# Side-chain swaps in a nanobody against a ubiquitin-like protein

An asparagine sits on a helix, a polar side chain beside a patch of valine, isoleucine and methionine. It marks the site studied here, on a ubiquitin-like domain-containing protein from Chloracidobacterium.

Target sequence, possibly a single domain of that protein: MSDVDITFRNENNGKEVEVTVSDDMTADAILRNLVEAGVIPNIPGATLVFRNMQLRPNQTLAQAGIVSGDTIGIFLNTRGGSAERRGQPAMGCPPRPLGA

Starting nanobody: QVQLQESGGGLVQAGGSLKLSCTASGLTSGIYALGWFRQIARKKREFVASINLRDGSTNYLDSVKGRFIISRDDAKNTLYLQMNSLKPEDTAVYYCAAGTNPDLPSSRGRIIYWGQGTQVTVSS

This is the structural model for those sequences.
């Protein structure tokens, strides 16, 4: 495994963060770390995009051909910004309130 | 969102002192360590010092032990690096870093988040 120096760009607000990360980390693990660090909010459906291709959850940075100096986009699913309410149903259904 | 902003760099003569500051805003429970790294030209960033946010323990690069002191002010969310007895070989860009790994020199399976850097130049 090798460490890579990359930039994550939040495509919703254009903010960037420079990081060092092991290239054997998967897209899912990276997204969890970004949420834990407070770089992005905990919103289901967030994805990593490199060269206009979405990384699969189990795909590593190495498998995606990502090297130091690359920029990876973060896309947050912010459609219907109220859709991420506690107890919300699956995508495409109206939210079901819980004790509201 | 975690944001790291360094300050306090500058030009100083050998034997002198500087105190670096890093304002670390947006820290979450997922950040386990803060620290300082330095980078000379096109080399990889070199670990300098870290502080574990859970137990306050510190770790230092051997060549700076006894000369550099890492500390933090929790009320101001500010990390400090007091650099004493500076030598020309300490000349570098110093980066504040935040890690989700409590062993900040290691990035194994975790991410290190960088600030923008502050230049320290030790003359003569």
């Amino acid at each position: 495994m090798s460490d890579v120096d990359i930039t994550f760009r939040n495509e919703n607000n254009g903010k960037e963060v420079e990081v060092t990360v092991s290239d054997d980390m998967t897209a899912d693990a990276i997204l969890r770390n970004l949420v834990e660090a407070g770089v992005i909010p905990n919103i289901p459906g967030a994805t990593l995009v490199f060269r206009n291709m979405q990384l699969r959850p189990n795909q590593t940075l190495a498998q995606a051909g990502i090297v130091s100096g690359d920029t990876i986009g973060i896309f947050l699913n912010t459609r219907g910004g109220s859709a991420e309410r506690r107890g919300q149903p699956a995508m495409g259904c109206p939210p079901r309130p819980l004790g509201a | 969102q975690v944001q790291l902003q360094e300050s306090g760099g500058g030009l100083v003569q050998a034997g002198g002192s500087l105190k670096l500051s890093c304002t670390a805003s947006g820290l979450t429970s997922g950040i386990y360590a803060l620290g300082w790294f330095r980078q000379i030209a096109r080399k990889k960033r070199e670990f300098v010092a870290s502080i574990n946010l859970r137990d306050g323990s510190t770790n230092y690069l051997d060549s700076v032990k006894g000369r550099f002191i890492i500390s933090r002010d929790d009320a101001k969310n500010t990390l400090y690096l007091q650099m004493n007895s500076l030598k020309p070989e300490d000349t570098a860009v110093y980066y504040c870093a935040a890690g989700t790994n409590p062993d900040l020199p290691s990035s194994r399976g975790r991410i290190i988040y960088w600030g923008q850097g502050t230049q320290v130049t030790v003359s003569s």

All structures and binding outcomes here come from a model, and none is measured. Numbering runs sequentially along each chain, without an antibody scheme.

The asparagine is target Asn33. At the start, binder CDR1 lies against Glu36 and Ala37 on the same helix, while CDR3 and framework Trp114 pair with the target strand at Glu18 and Thr20. Binder Ile111 and Tyr113 cover nonpolar surface between helix and strand. Every swap is made in the binder, and each variant is compared with the working design, the best so far.

## Ile112Tyr

Suppose Ile112Tyr is introduced in CDR3. What happens to predicted binding?

Result: It falls sharply, so Ile112 stays. The isoleucine's backbone hydrogen-bonds to that of target Thr20, whereas the tyrosine variant cannot be placed reliably. Isoleucine branches next to the backbone and favors extended strands, so it may support this pairing better than a bulky ring.

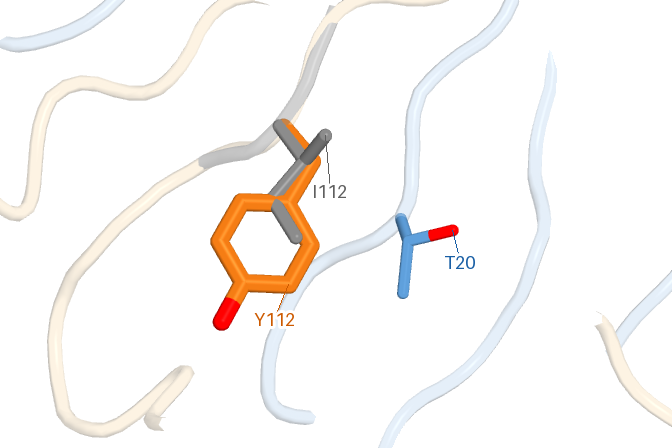
Ile112Tyr beside target Thr20, with the old side chain gray, the new one orange and target residues blue. In every panel, a dashed line is a polar contact in that particular model; a bond that most other predictions lack is treated as absent in the text.

## Gly109Trp

Is the Gly109Trp variant predicted to bind more strongly or more weakly than the working design?

Result: Far more weakly, and the swap is dropped. Gly109 in CDR3 only grazes target Met25, and with tryptophan the model finds no dependable binding position. There may be too little room for so large a side chain.

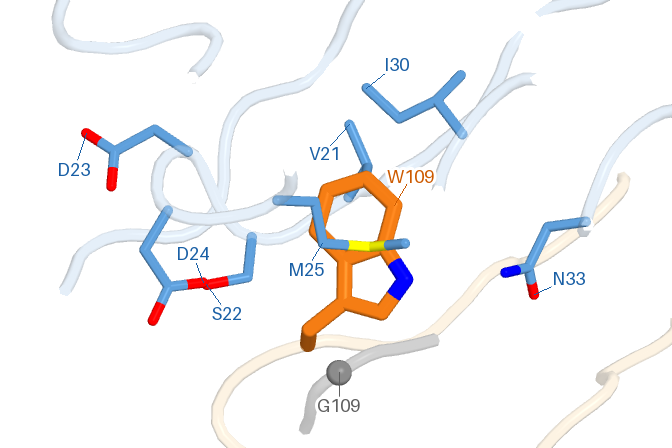
Gly109Trp, laid onto the earlier pose, near target Ser22, Asp24 and Met25.

## Ile31Phe

Does Ile31Phe compromise predicted binding?

Result: It strengthens it, and Phe31 enters the working design. Both CDR1 side chains rest on target Ala37, and the broad ring may cover that small methyl group better. The gain comes although binder Tyr113 loses its hydrogen bond to the backbone of target Asn33.

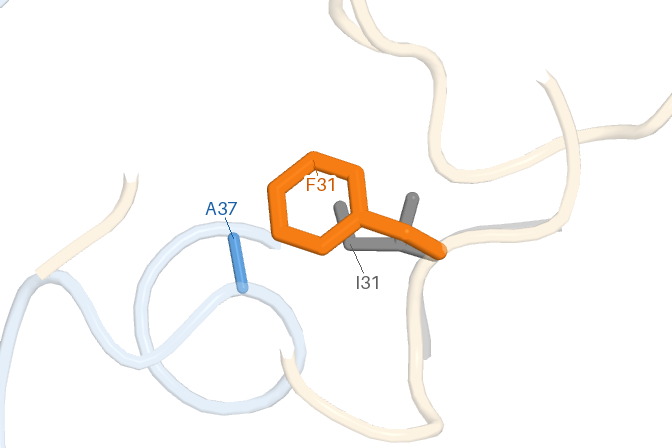
Ile31Phe against target Ala37.

## Tyr32Lys

True or false: the Tyr32Lys variant is predicted to bind less tightly than the working design.

Result: False; the two are roughly equal, and Tyr32 stays. Neither side chain at this CDR1 position keeps steady contact with the target, which may explain the indifference. Binder Gln1 loses its packing against target Lys15 at no evident cost.

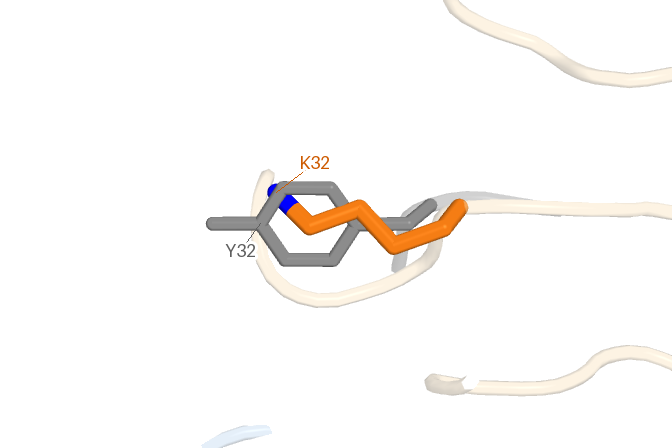
Tyr32Lys, with no target residue close enough to draw.

## Ile112Leu

What happens to predicted binding when Ile112Leu is introduced?

Result: It decreases, so Ile112 remains. Leucine keeps the backbone bond to target Thr20 and even adds packing there, while binder Gln1 loses contact with target Lys15. Like tyrosine, leucine lacks a branch next to the backbone, so strand preference may matter more than the added contact.

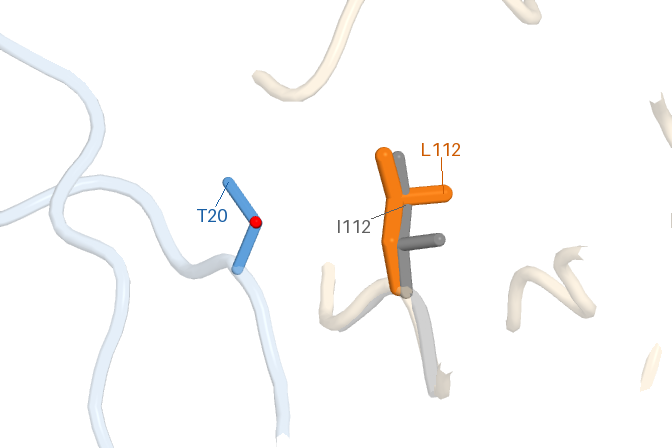
Ile112Leu beside target Thr20.

## Phe31Val + Ile112Tyr

Is Phe31Val + Ile112Tyr a stronger or weaker binder in the model?

Result: Much weaker, and neither swap is kept. Phe31 lies on target Ala37 and Ile112 pairs with target Thr20, but the variant has no trustworthy placement. Tyr112 alone has already caused such a loss, so little can be learned about valine.

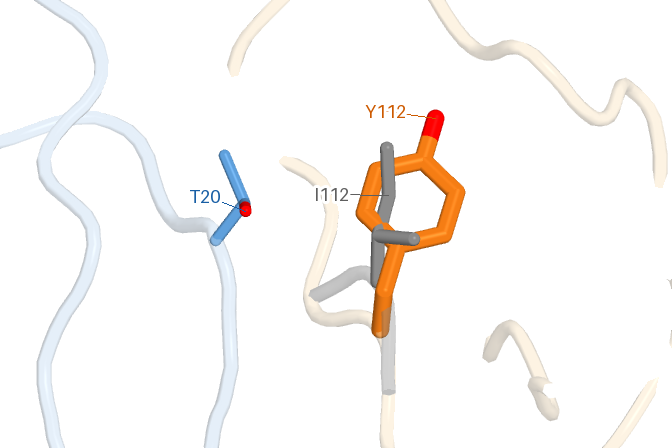
The Ile112Tyr swap of this pair beside target Thr20.

## Thr100Leu

Is predicted binding compromised by Thr100Leu?

Result: No, it improves, and Leu100 is carried forward. Thr100 in CDR3 touches and hydrogen-bonds to target Asn33. Leucine gives up that bond and lies against target Glu36 and Ala37. This face of the helix seems to reward nonpolar cover more than a hydrogen bond that water could also supply.

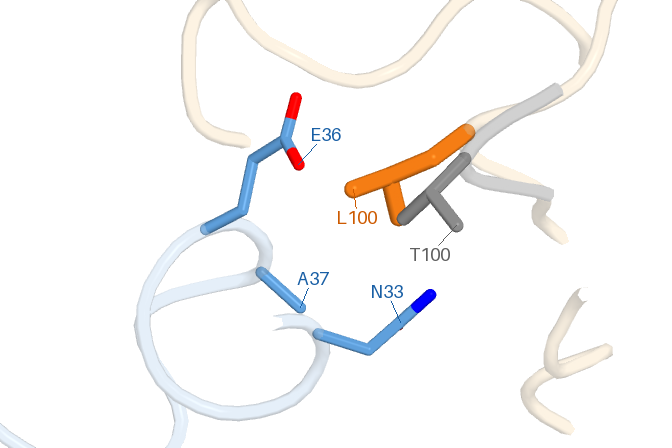
Thr100Leu near target Asn33, Glu36 and Ala37.

## Arg108Ser + Arg110Leu

True or false: Arg108Ser + Arg110Leu loosens predicted binding.

Result: True, by a wide margin, and both CDR3 arginines stay. Arg108 brushes target Met1, Ser22 and Asp24, while serine makes no lasting contact. Position 110 remains lightly in touch with target Val21, Met25 and Asn33 but leaves Thr20 and Ser22. Removing positive charge near an acidic target surface may hurt, though the swaps cannot be judged separately.

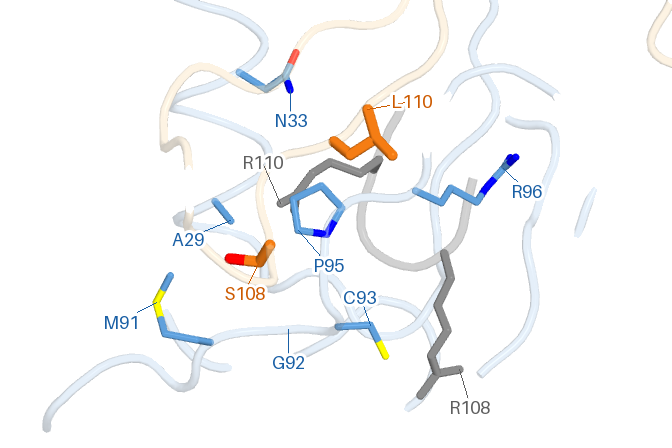
Arg108Ser + Arg110Leu, with the old binder laid onto the new pose, near target Ala29, Asn33 and residues including Met91 and Arg96.

## Ser29Asp + Tyr32Lys

Suppose Ser29Asp + Tyr32Lys is introduced. How does predicted binding respond?

Result: It increases, and both swaps join the working design. Neither CDR1 position holds a target contact before or after, so contacts do not explain the gain. Lys32 alone was neutral in an earlier design, which points tentatively to Asp29 or to the combination.

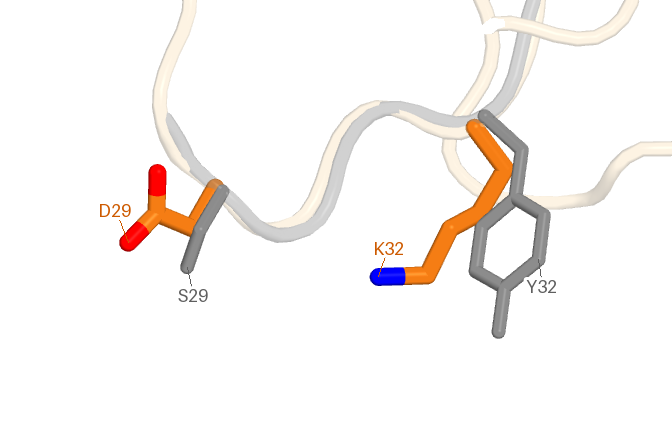
Ser29Asp + Tyr32Lys, with no target residue near enough to show.

## Phe31Ile

Is the Phe31Ile variant expected to be stronger or weaker than the working design?

Result: Weaker, so Phe31 is retained. Isoleucine still meets target Ala37, and binder Val2 gains a backbone hydrogen bond with target Gly38. Even so, the ring again appears to suit this spot better when nothing else is swapped.

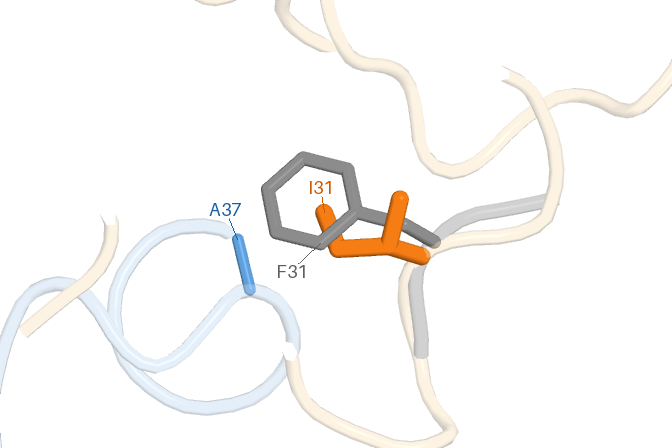
Phe31Ile against target Ala37.

## Phe31Ile + Ser107Pro

Does Phe31Ile + Ser107Pro compromise modelled binding?

Result: Yes, and the pair is set aside. Position 31 stays on target Ala37. In CDR3, proline replaces serine's hydrogen bond to target Asp3 with simple packing. Since Ile31 alone also loses ground, the proline's own effect is unclear.

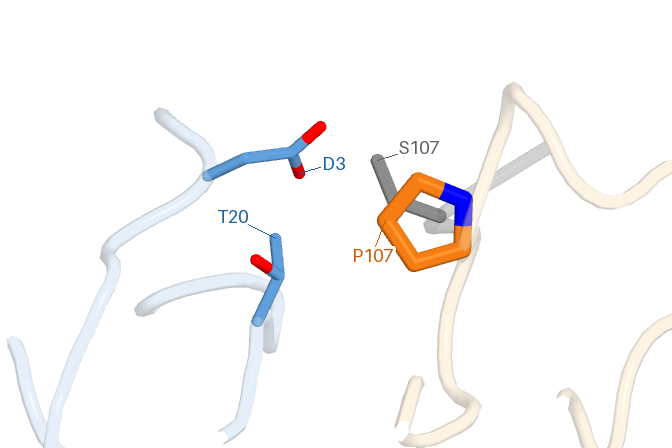
The Ser107Pro swap of this pair near target Asp3 and Thr20.

## Ser107Asn + Ile111Val

True or false: the Ser107Asn + Ile111Val variant is predicted to bind less tightly.

Result: True, and the working design stands. Asn107 loses the hydrogen bond to target Asp3. Ile111 nestles among target Val19, Val21, Met25, Ile30 and Asn33, and valine, a carbon shorter, no longer reaches Ile30. An underfilled hollow is a plausible cause, but either swap could contribute.

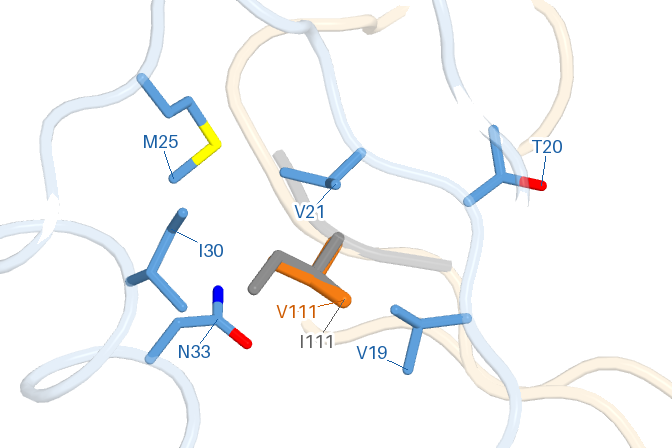
The Ile111Val swap of this pair among target Val19, Val21, Met25, Ile30 and Asn33.

## Ser107Ala + Ile111Leu

What happens to predicted binding with Ser107Ala + Ile111Leu?

Result: It decreases, and neither swap is adopted. Alanine has no hydroxyl to offer target Asp3. Leucine matches isoleucine in size but touches target Leu34 in place of Ile30. Shape may therefore matter in this hollow, though the change at 107 again clouds the comparison.

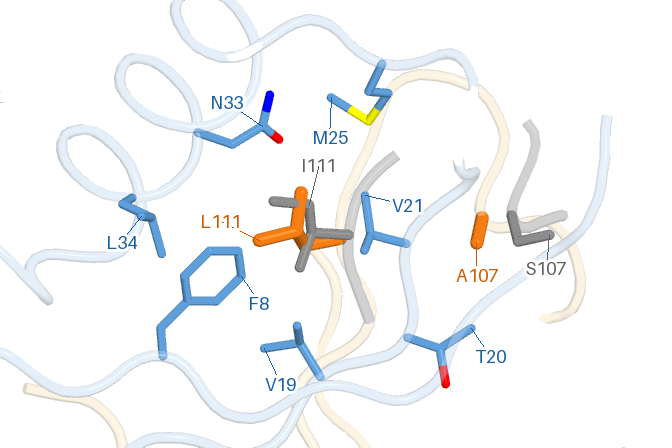
Ser107Ala + Ile111Leu with target residues including Val19, Val21, Met25 and Leu34.

## Arg110Leu + Ile111Ser

Does the model make Arg110Leu + Ile111Ser a stronger or weaker binder?

Result: Far weaker, so both swaps are discarded. Leu110, like the arginine, only skims the target. Ser111 hydrogen-bonds to target Asn33 but abandons Val19, Val21, Met25 and Ile30, and binder Tyr113 loses contact with target Val17. Polar bonds probably repay little of that lost packing, although the missing arginine may also count.

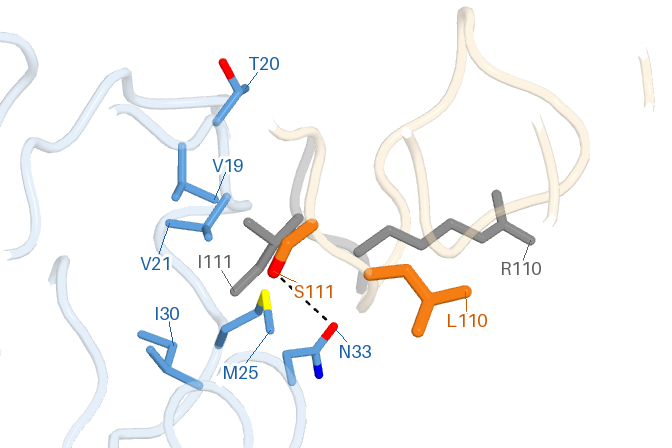
Arg110Leu + Ile111Ser near target Val19, Val21, Met25, Ile30 and Asn33.

## Arg110Ile

Does Arg110Ile compromise predicted binding?

Result: Yes, severely, and Arg110 stays. Both side chains make only glancing contact with target Thr20, Val21, Ser22 and Met25, so contacts do not account for the drop. With target Asp24 nearby, the lost charge is a reasonable suspect. That would also fit both Leu110 variants.

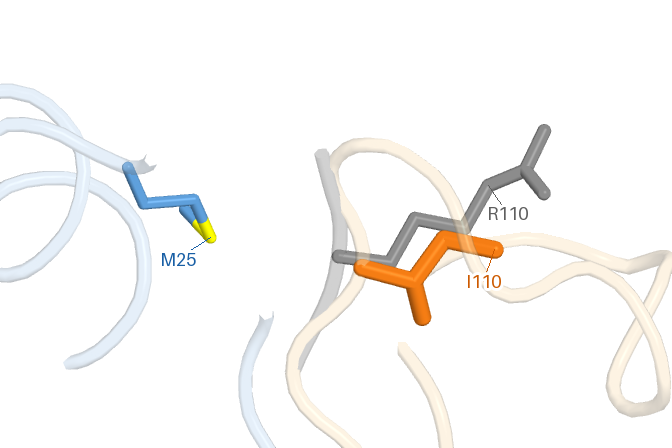
Arg110Ile beside target Met25.

## Ala33Ser

True or false: Ala33Ser weakens predicted binding.

Result: False; binding is about level, and binder Ala33 remains. Neither small residue engages the target from this CDR1 position. Binder Ser107 loses its hydrogen bond to target Asp3, which suggests that the bond contributes little.

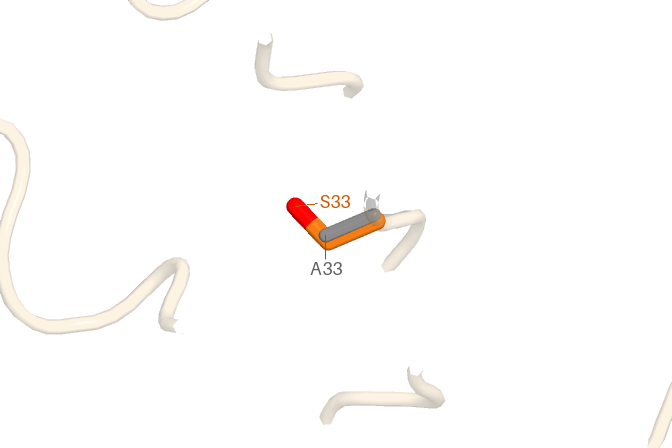
Ala33Ser, with no target residue within drawing range.

## Gly26Ser

Suppose Gly26Ser is introduced in CDR1. What happens to predicted binding?

Result: It stays about the same, and Gly26 is kept. Glycine just brushes target Ala37, while serine has no persistent contact. So marginal a touch is apparently dispensable.

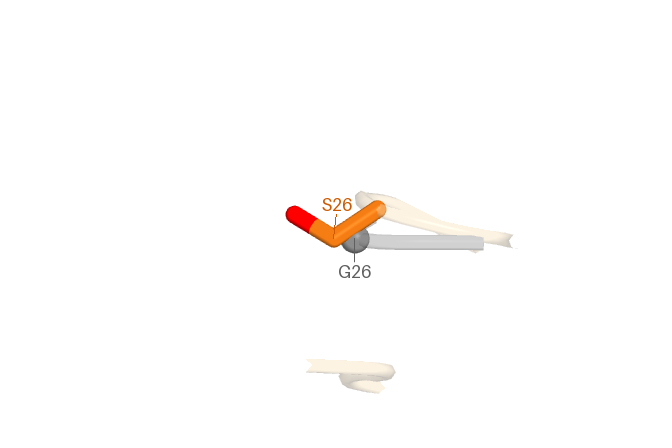
Gly26Ser, with no target residue close enough to appear.

## Phe31Ile + Gly109Asn

Is Phe31Ile + Gly109Asn predicted to be stronger or weaker than the working design?

Result: Stronger, and both swaps are carried forward. Ile31 still rests on target Ala37. Asn109 loses glycine's faint contact with target Ser22 and Met25, and binder Ser107 lets go of target Asp3. However, binder Arg110 now forms a backbone hydrogen bond with target Ser22, makes a salt bridge with Asp24 and packs against Met25.

Ile31 alone weakens this same design in the model, so the credit appears to belong to Asn109. Much smaller than tryptophan, it may shape the loop so that its neighbor can engage.

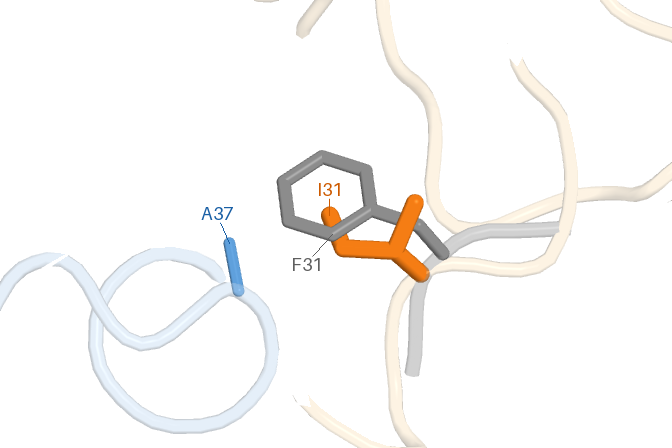
The Phe31Ile swap of this pair against target Ala37.

## Thr28Tyr + Leu100Thr

Is modelled binding compromised by Thr28Tyr + Leu100Thr?

Result: Yes, heavily, and the pair is rejected. Tyr28 in CDR1 trades threonine's hydrogen bond to the backbone of target Glu36 for one to Asn33, and spreads across Asn33, Glu36 and Ala37. Leu100 covers those same residues, whereas threonine hardly reaches Asn33.

The binder shifts: its Val2 and Asn109 gain bonds to target Ala37 and Ser22 respectively, but its Ile31 leaves Ala37 and its Gln1 leaves target Lys15 and Val39. Losing the leucine probably contributes, although neither swap is tested alone here.

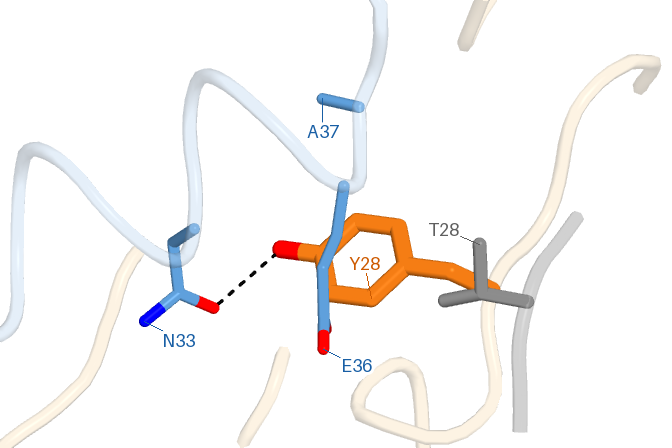
Thr28Tyr near target Asn33, Glu36 and Ala37, with the old binder laid onto the new pose.

## What the target wants

The best design overall is the Phe31Ile + Gly109Asn variant, which differs from the start by Ser29Asp + Tyr32Lys + Thr100Leu + Gly109Asn. It is predicted to bind far better than the start, with a confidently modelled interface.

Final sequence: QVQLQESGGGLVQAGGSLKLSCTASGLTDGIKALGWFRQIARKKREFVASINLRDGSTNYLDSVKGRFIISRDDAKNTLYLQMNSLKPEDTAVYYCAAGLNPDLPSSRNRIIYWGQGTQVTVSS

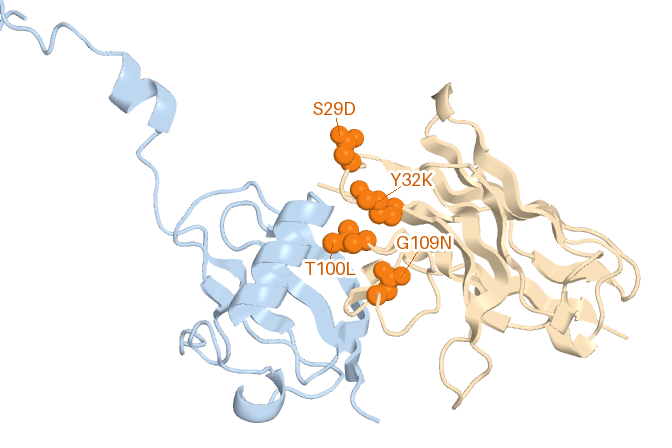
The final complex, with the target pale blue, the binder pale orange and side chains that differ from the start as orange spheres.

Along the target's strand, the predictions favor backbone pairing from binder Arg110, Ile112 and Trp114 to target Ser22, Thr20 and Glu18. Position 112 does best with isoleucine, and 110 with a long, positive side chain that can reach target Asp24, apparently helped by Asn109.

Between strand and helix, they favor isoleucine at binder 111, reaching target Ile30. Beside it, binder Tyr113, never swapped, covers target Val19, Leu34, Ala37 and Val39 and hydrogen-bonds to Asn33. On the helix, they favor leucine at binder 100 and a nonpolar residue at 31, with binder Thr28 bonding to the backbone of target Glu36. Phenylalanine beats isoleucine at 31 in direct comparisons but is untested with Asn109.

The predictions argue against tryptophan at binder 109, tyrosine or leucine at 112, and nonpolar replacements for Arg110. Less certainly, since those swaps come in pairs, they also discourage shrinking or reshaping Ile111.